# Shaping an antibody Fv against a STAS/SEC14 domain protein

The target was a STAS/SEC14 domain-containing protein from Chondromyces, possibly a single domain of it: MTGSPRPITTVRIGLHSLTLEQPDIIVSRANGGFSEPEMMALLMTVAEWVGMHGRLFWIADISRIGPICPEARRATAGIGKRTGISGCAIFGGSFQQRLITTLTVTAAKLLRTQELAPITYVPTEADARLWVSDLRNRLDLELHRASA

The starting binder was an antibody Fv, with each chain numbered sequentially: VH: QVQLTESGPGLVAPSQSLSITCTVSGFSLNRLGVHWVRQPPGKGLEWLVVIWSNGNTDYNSALKSRLSISKDNSKSQVFLKMNSLQTDDTAMYYCARNFTASYWGQGTTLTVSS VL: DIELTQSPATLSVTPGDSVSLSCRASQSVRASLHWYQQKSHESPRLLIKYVTILESGIPSRFSGSGSGTDFTLSINSVETEDFGMYFCQQSKDDPYTFGGGTKLEIK

Structure prediction before any mutation:
Amino acid sequence: MTGSPRPITTVRIGLHSLTLEQPDIIVSRANGGFSEPEMMALLMTVAEWVGMHGRLFWIADISRIGPICPEARRATAGIGKRTGISGCAIFGGSFQQRLITTLTVTAAKLLRTQELAPITYVPTEADARLWVSDLRNRLDLELHRASA
Amino acid sequence: QVQLTESGPGLVAPSQSLSITCTVSGFSLNRLGVHWVRQPPGKGLEWLVVIWSNGNTDYNSALKSRLSISKDNSKSQVFLKMNSLQTDDTAMYYCARNFTASYWGQGTTLTVSS
Amino acid sequence: DIELTQSPATLSVTPGDSVSLSCRASQSVRASLHWYQQKSHESPRLLIKYVTILESGIPSRFSGSGSGTDFTLSINSVETEDFGMYFCQQSKDDPYTFGGGTKLEIK
């Protein structure tokens, strides 16, 4: 049985890409380091897409991520609006790349008082998609129980 | 597809009030705010006011005494009012979505003339 | 409010010239500086967001640079379709503000 392709929108942010796979998935693919402009553009695009589409899950490919400069790491602290993302699965990357990503996310959490969405690290994109599927199902069940 | 559409009276006499509506589609006013911006003929853009998703507002301080903004989330509409109109309030009035203003309405012309 | 001062007010060029437009902020806007183009009788069109990030569909002859308070929009080899008004805008603090604009016109 053939089905129609899901609508896909891709935005370039320097050498990085951010893709909306409707109905509810964002995929980012890092390529190189992040400058402050790039980090701001990434985070604000995610926030805009959440505003347009509602609940979204973020899958981040950090296989080719480079350094995140201090100004870019601090950019997350300067955002006054929630991104509103419902979960984030990160895959790829070396130990060092995962460590830097973790420190960046942790700094953002320490500087925000808002509830943060679940974050996980997994080996592959397939694993990230399974994790998102499981999370989506759990959240759907919670929403059903809350409305009952 | 994000769309914003302004509607207003077109021609208004001095000292009267402006009331214009921005109708939005493709995003929720519960999640993103809307800005109003005007442009007098042959001149630059002047930011007027924003209403944020949570209902908070910020006004251009020079115009604050004459402006008010409100919204109806269920109707996807944002309402701009400006009192005590003068001829130099003649402009194109735009609504635009917040963050980066990637999406603008086509604008509605207001002429203030006796 | 953060004031944005654009210069020059008018820039007259021949197609094929490369140009730079300046935007200066009254206080740091960090990377929250954006550039718009407006052609006659049209709504503004976002060109560049966050100083350097080209909006989808915008030709690569447009580029942005700068940081803090001093920003530049560059157009490499101006084409006839590029004539019009150019505005900078900051989104660091509410209320958002626009520069006064630079008119790019044919010499």

The site followed a helical stretch of the target from Glu36 to Met52. The light chain covered the Glu36 end, while the heavy chain covered the other and reached a loop at Lys81. All structures and outcomes here came from computational prediction, and real binding may differ.

## Heavy CDR3 and the light-chain loops

In round 1, heavy F99G with light A31D/T52G lost heavily to the starting design on predicted affinity. Heavy Phe99 had rested against target Met44, Ala47, Glu48 and Lys81, light Ala31 against Glu36 and Pro37, and light Thr52 had grazed Pro37. The variant could not be placed reliably. Removing the ring and putting an acid beside Glu36 were both plausible causes.

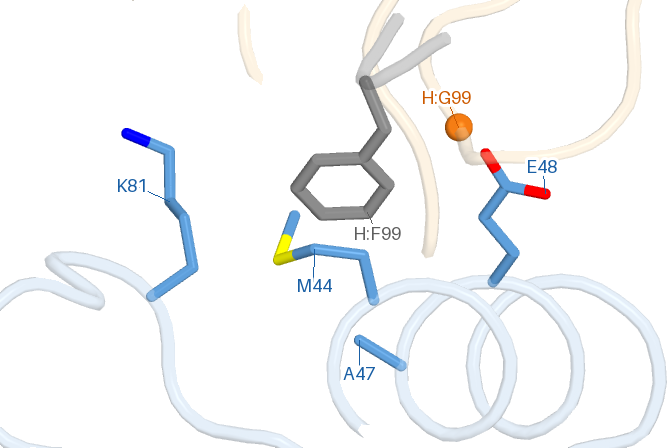
Heavy F99G laid onto the earlier pose, with the old side chain gray, the new residue orange, and target Met44, Ala47, Glu48 and Lys81 blue. Dashes in these pictures mark polar contacts in a single prediction; the text counts only contacts that most of the models share.

Round 2 tried heavy R97S/N98P, predicted to be a much worse binder. In CDR3, Arg97 had formed a salt bridge with target Glu48 and leaned on Met52, whereas Asn98 had no steady partner. No dependable pose emerged, perhaps because serine offered neither arginine's charge nor its reach.

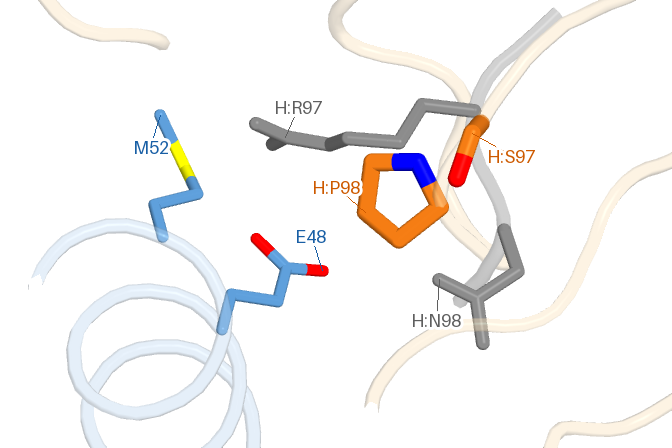
Heavy R97S/N98P near target Glu48 and Met52.

With light S32K/I53S in round 3, predicted binding deteriorated sharply. Ser32 had only brushed target Met40, but Ile53 in CDR2 had fitted against Ile13, Pro37, Glu38 and Ala41. The variant's position was uncertain. Both swaps presented polar groups to a largely nonpolar surface, a likely mismatch.

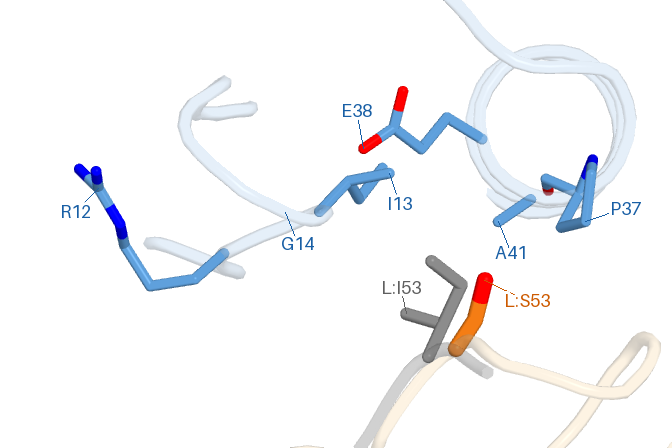
Light I53S laid onto the earlier pose, near target Ile13, Pro37, Glu38 and Ala41.

Owing to heavy S28G and light S32I in round 4, the modelled complex weakened greatly and lost its defined pose. The two CDR1 serines had only skimmed target Gly51 and Met40, respectively, so lost contacts explained little. Glycine may have loosened its loop, or isoleucine may have lacked room.

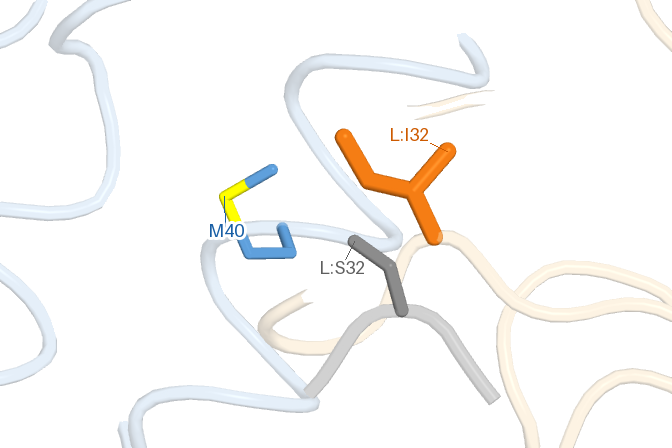
Light S32I beside target Met40.

In round 5, the effect of heavy F99E and light A31R on computed binding was strongly detrimental. No trustworthy arrangement was found. Glutamate replaced the ring beside target Glu48, inviting repulsion, while arginine may have been too large for alanine's place against Glu36 and Pro37.

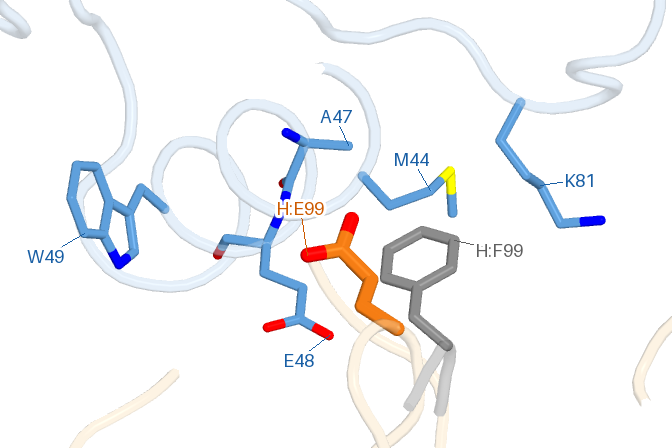
Heavy F99E laid onto the earlier pose, near target Met44, Ala47, Glu48 and Lys81.

## The two ends of the site

In round 6, heavy G33D/A101Y with light T52L won on predicted affinity and became the best design so far. Heavy Gly33 had made no steady contact, but Asp33 formed a salt bridge with target Arg82. Light Leu52 settled against Pro37, which threonine had only grazed, and heavy position 101 still lacked a partner. Hydrogen bonds also appeared from heavy Ser53 to the target's Lys81 backbone, heavy Asn98 to Arg82, and light Arg30 to the Glu71 backbone. The charge pair and fuller packing probably helped, though their shares could not be separated.

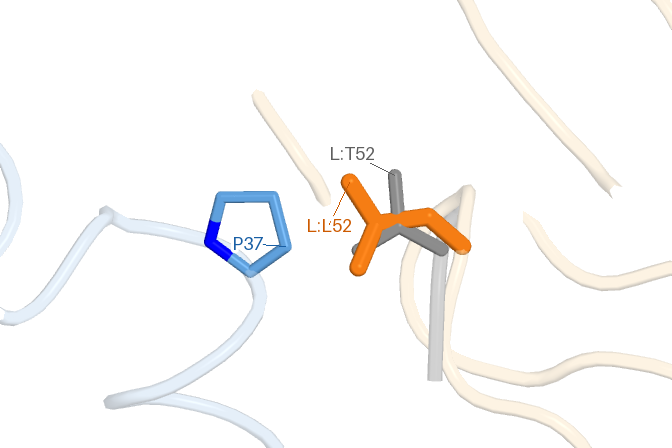
Light T52L beside target Pro37.

Round 7 introduced heavy S53F/N98T with light Y50Q, predicted to bind far worse than that design. The swaps replaced both heavy residues that had just gained hydrogen bonds, along with the light CDR2 ring spanning target Pro37, Met40, Ala41 and Met44. The pose became unreliable. Glutamine was probably a poor cover for so broad a hydrophobic patch.

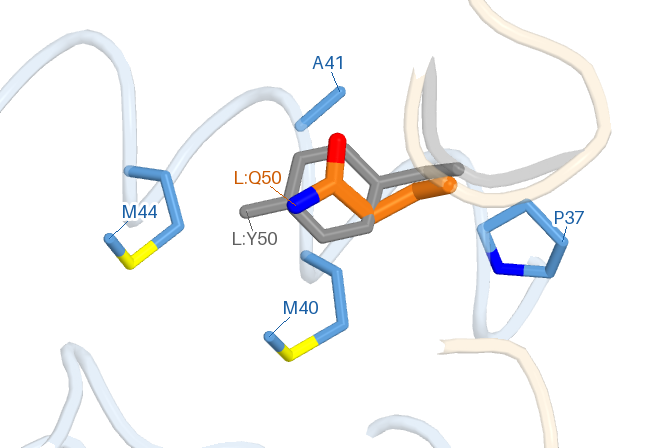
Light Y50Q laid onto the earlier pose, near target Pro37, Met40, Ala41 and Met44.

For heavy N98H/F99D in round 8, predicted binding fell steeply. His98 lay against target Glu48, giving up asparagine's hydrogen bond to Arg82. Phe99 had by then shifted onto Ile79, and Asp99 exchanged that contact for a salt bridge with Arg82. A new charge pair was thus no guarantee of improvement, perhaps because heavy Asp33 already served that arginine.

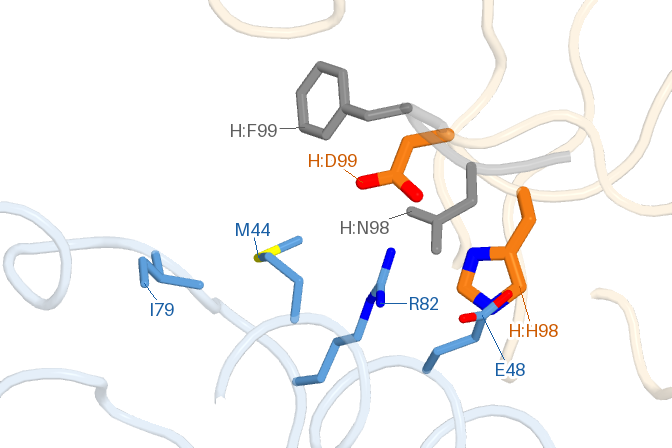
Heavy N98H/F99D among target Met44, Glu48, Ile79 and Arg82.

With heavy F99P and light A31P in round 9, the modelled complex weakened. Heavy Pro99 left target Ile79 and scarcely reached Met44, while light Pro31 added Met40 to alanine's contacts. Light Arg30 moved onto Pro37, losing its packing on Glu36 and its hydrogen bond to Glu71, and the bond from heavy Asn98 to Arg82 vanished. The rigid prolines may have displaced their neighbors.

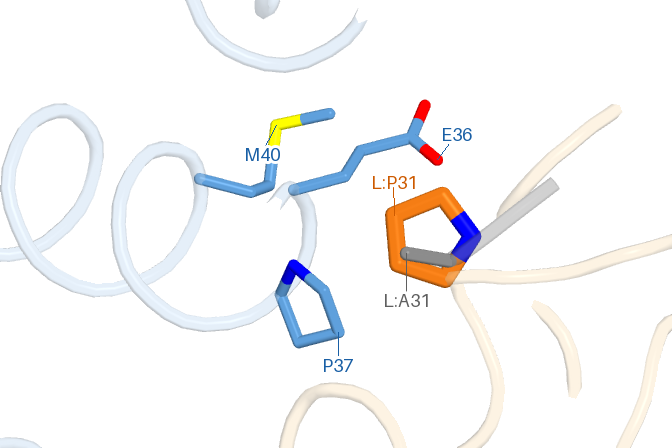
Light A31P against target Glu36, Pro37 and Met40.

In round 10, the predicted effect of heavy N98D and light R30K was severely detrimental, leaving no credible pose. Heavy Asn98 had bonded to target Arg82. Light Arg30, despite nearby Arg74, had engaged both Glu36 and the Glu71 backbone. Lysine kept the charge but lacked the broad guanidinium group, which may have been needed to bridge both partners.

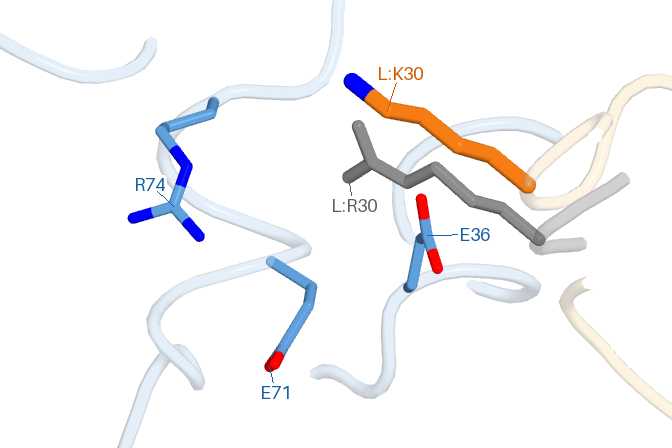
Light R30K near target Glu36, Glu71 and Arg74.

## The CDR2 loops and heavy position 98

In round 11, heavy S53N/N98E beat the best design so far on predicted affinity and was carried forward. Asn53 traded serine's backbone hydrogen bond for glancing contacts with target Lys81, Arg82 and Thr83. Glu98 lost the bond to Arg82 and found no steady partner, while heavy Phe99 regained Met44. These contacts did not readily explain the gain.

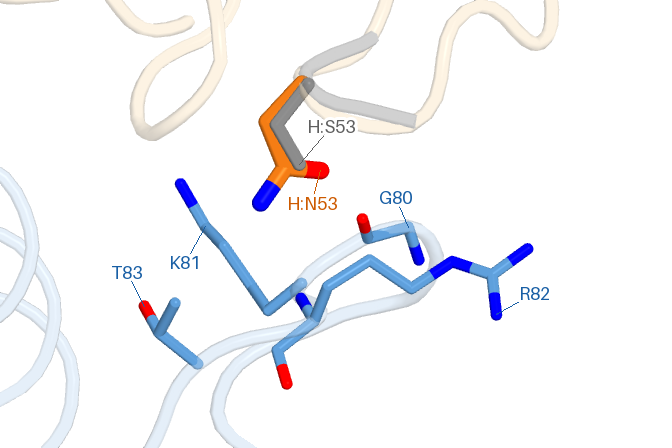
Heavy S53N beside target Lys81, Arg82 and Thr83.

Round 12 brought heavy E98P and light L52Y, a better binder by prediction, and both swaps were kept. Leucine had touched only target Pro37, whereas Tyr52 also covered Glu38 and hydrogen-bonded to Ser35, as suits a ring with a polar tip. Pro98 made no steady contact but may have reshaped heavy CDR3: Thr100 took over Met44 from Phe99, and Tyr101 reached Glu48. Light Val51 also met Pro37. Proline's acceptance here pointed to R97S as the likelier problem in round 2, although the surrounding sequence had changed.

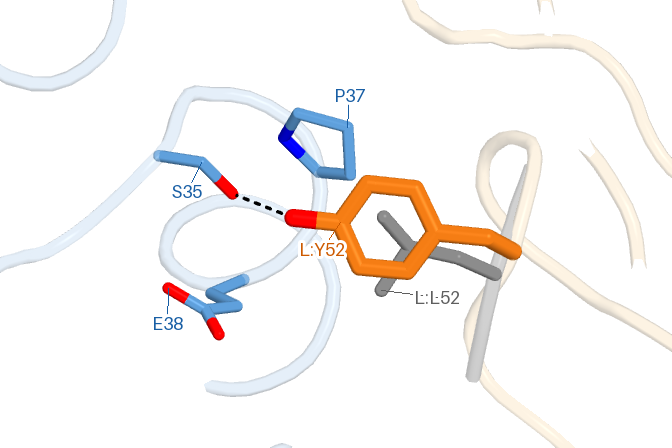
Light L52Y beside target Ser35, Pro37 and Glu38.

## Heavy CDR1 and the flanking CDR2 loops

For heavy F27I/L32N in round 13, predicted binding deteriorated. Phe27, Leu32 and framework Val2 had clustered around target Met52. Ile27 hardly reached it, Val2 lost contact, and Asn32 retained only Gly51, adding a hydrogen bond to its backbone. That bond apparently did not repay the loss of hydrophobic cover.

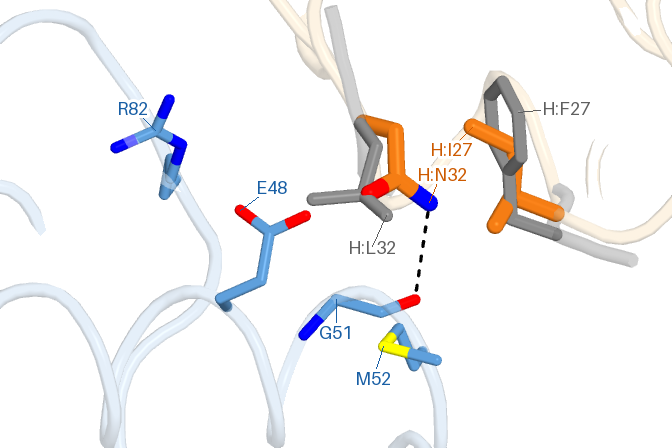
Heavy F27I/L32N near target Gly51 and Met52.

Owing to heavy R31V and light Y50I in round 14, the modelled complex weakened drastically and could not be positioned with confidence. Heavy Arg31 had lain across target Gly51 and Gly54, and light Tyr50 across the patch from Pro37 to Met44. Short, branched side chains probably could not span these surfaces, however hydrophobic they were.

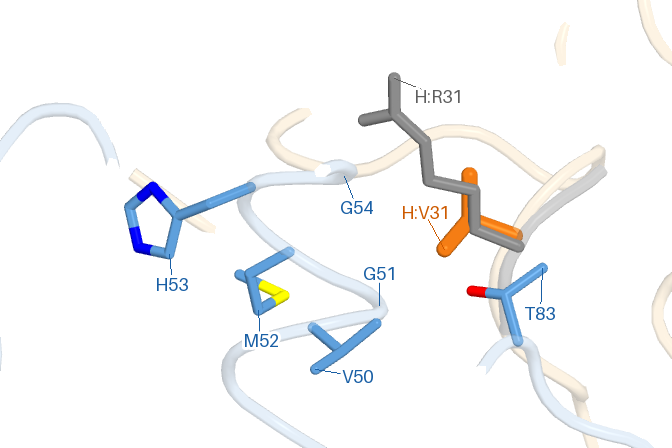
Heavy R31V laid onto the earlier pose, near target Gly51, Met52 and Gly54.

In round 15, the effect of heavy D33Q/N54S with light Y52F on computed binding was highly unfavorable. Neutral Gln33 lost the salt bridge to target Arg82, and Ser54 lost a faint contact with Lys81. Light Phe52 still covered Pro37 and Glu38 but had no hydroxyl for Ser35. Either lost polar interaction could have mattered.

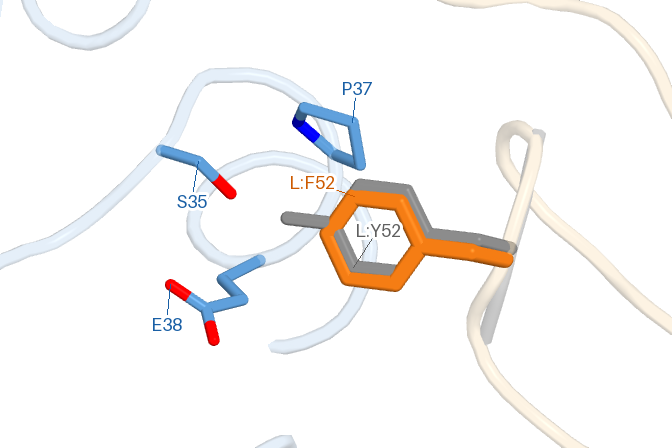
Light Y52F beside target Ser35, Pro37 and Glu38.

In round 16, heavy W52Q/N53W with light Y52V lost by a wide margin on predicted affinity. Heavy Gln52 gave up tryptophan's slight touch on target Lys81. Trp53 kept a hydrogen bond to the Lys81 backbone, which Asn53 had acquired by then, and added packing on Arg82. Light Val52 held only Pro37, however, while light Val51 lost Pro37 and light Arg30 lost its bond to Glu71. The thinner light-chain interface may have outweighed the added contact.

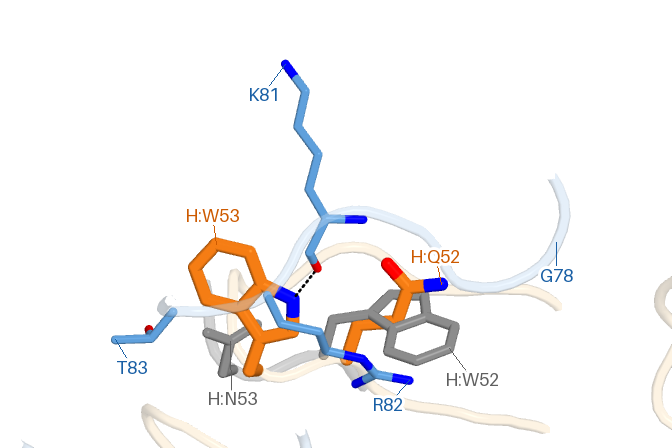
Heavy W52Q/N53W near target Lys81, Arg82 and Thr83.

## The interface as a whole

The best design overall came from round 12. It differed from the start by heavy G33D/S53N/N98P/A101Y and light T52Y, had a confidently modelled interface, and was predicted to bind far better.

Its sequence was: VH: QVQLTESGPGLVAPSQSLSITCTVSGFSLNRLDVHWVRQPPGKGLEWLVVIWNNGNTDYNSALKSRLSISKDNSKSQVFLKMNSLQTDDTAMYYCARPFTYSYWGQGTTLTVSS VL: DIELTQSPATLSVTPGDSVSLSCRASQSVRASLHWYQQKSHESPRLLIKYVYILESGIPSRFSGSGSGTDFTLSINSVETEDFGMYFCQQSKDDPYTFGGGTKLEIK

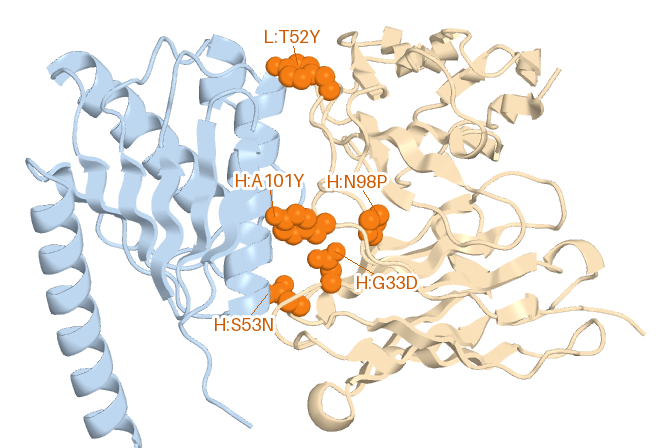
The final complex, with the target pale blue, the binder pale orange, and side chains that differ from the start as orange spheres.

Because swaps always came in groups, preferences at single positions remained inferences. In the light chain, the predictions favored a broad aromatic ring at 50 over target Pro37, Met40, Ala41 and Met44, flanked by a small Ala31 and a hydrophobic Ile53. Tyrosine suited 52, where it could both pack and bond to Ser35.

In the heavy chain, they favored hydrophobic Phe27 and Leu32 around target Met52, and a long Arg31 over Gly51 and Gly54. Pro98 was compatible with a CDR3 that laid Thr100 on Met44 and Tyr101 on Thr45, Glu48 and Trp49. Phe99 ended without a steady contact, yet every variant replacing it fared worse.

The favored polar anchors were light Arg30 with target Glu36 and the Glu71 backbone, heavy Arg97 with Glu48, heavy Asp33 with Arg82, and heavy Asn53 with the Lys81 backbone. The predictions argued against removing those charge pairs, enlarging light Ser32, shrinking the light CDR2 tyrosines, or giving up hydrophobic packing for an isolated polar contact.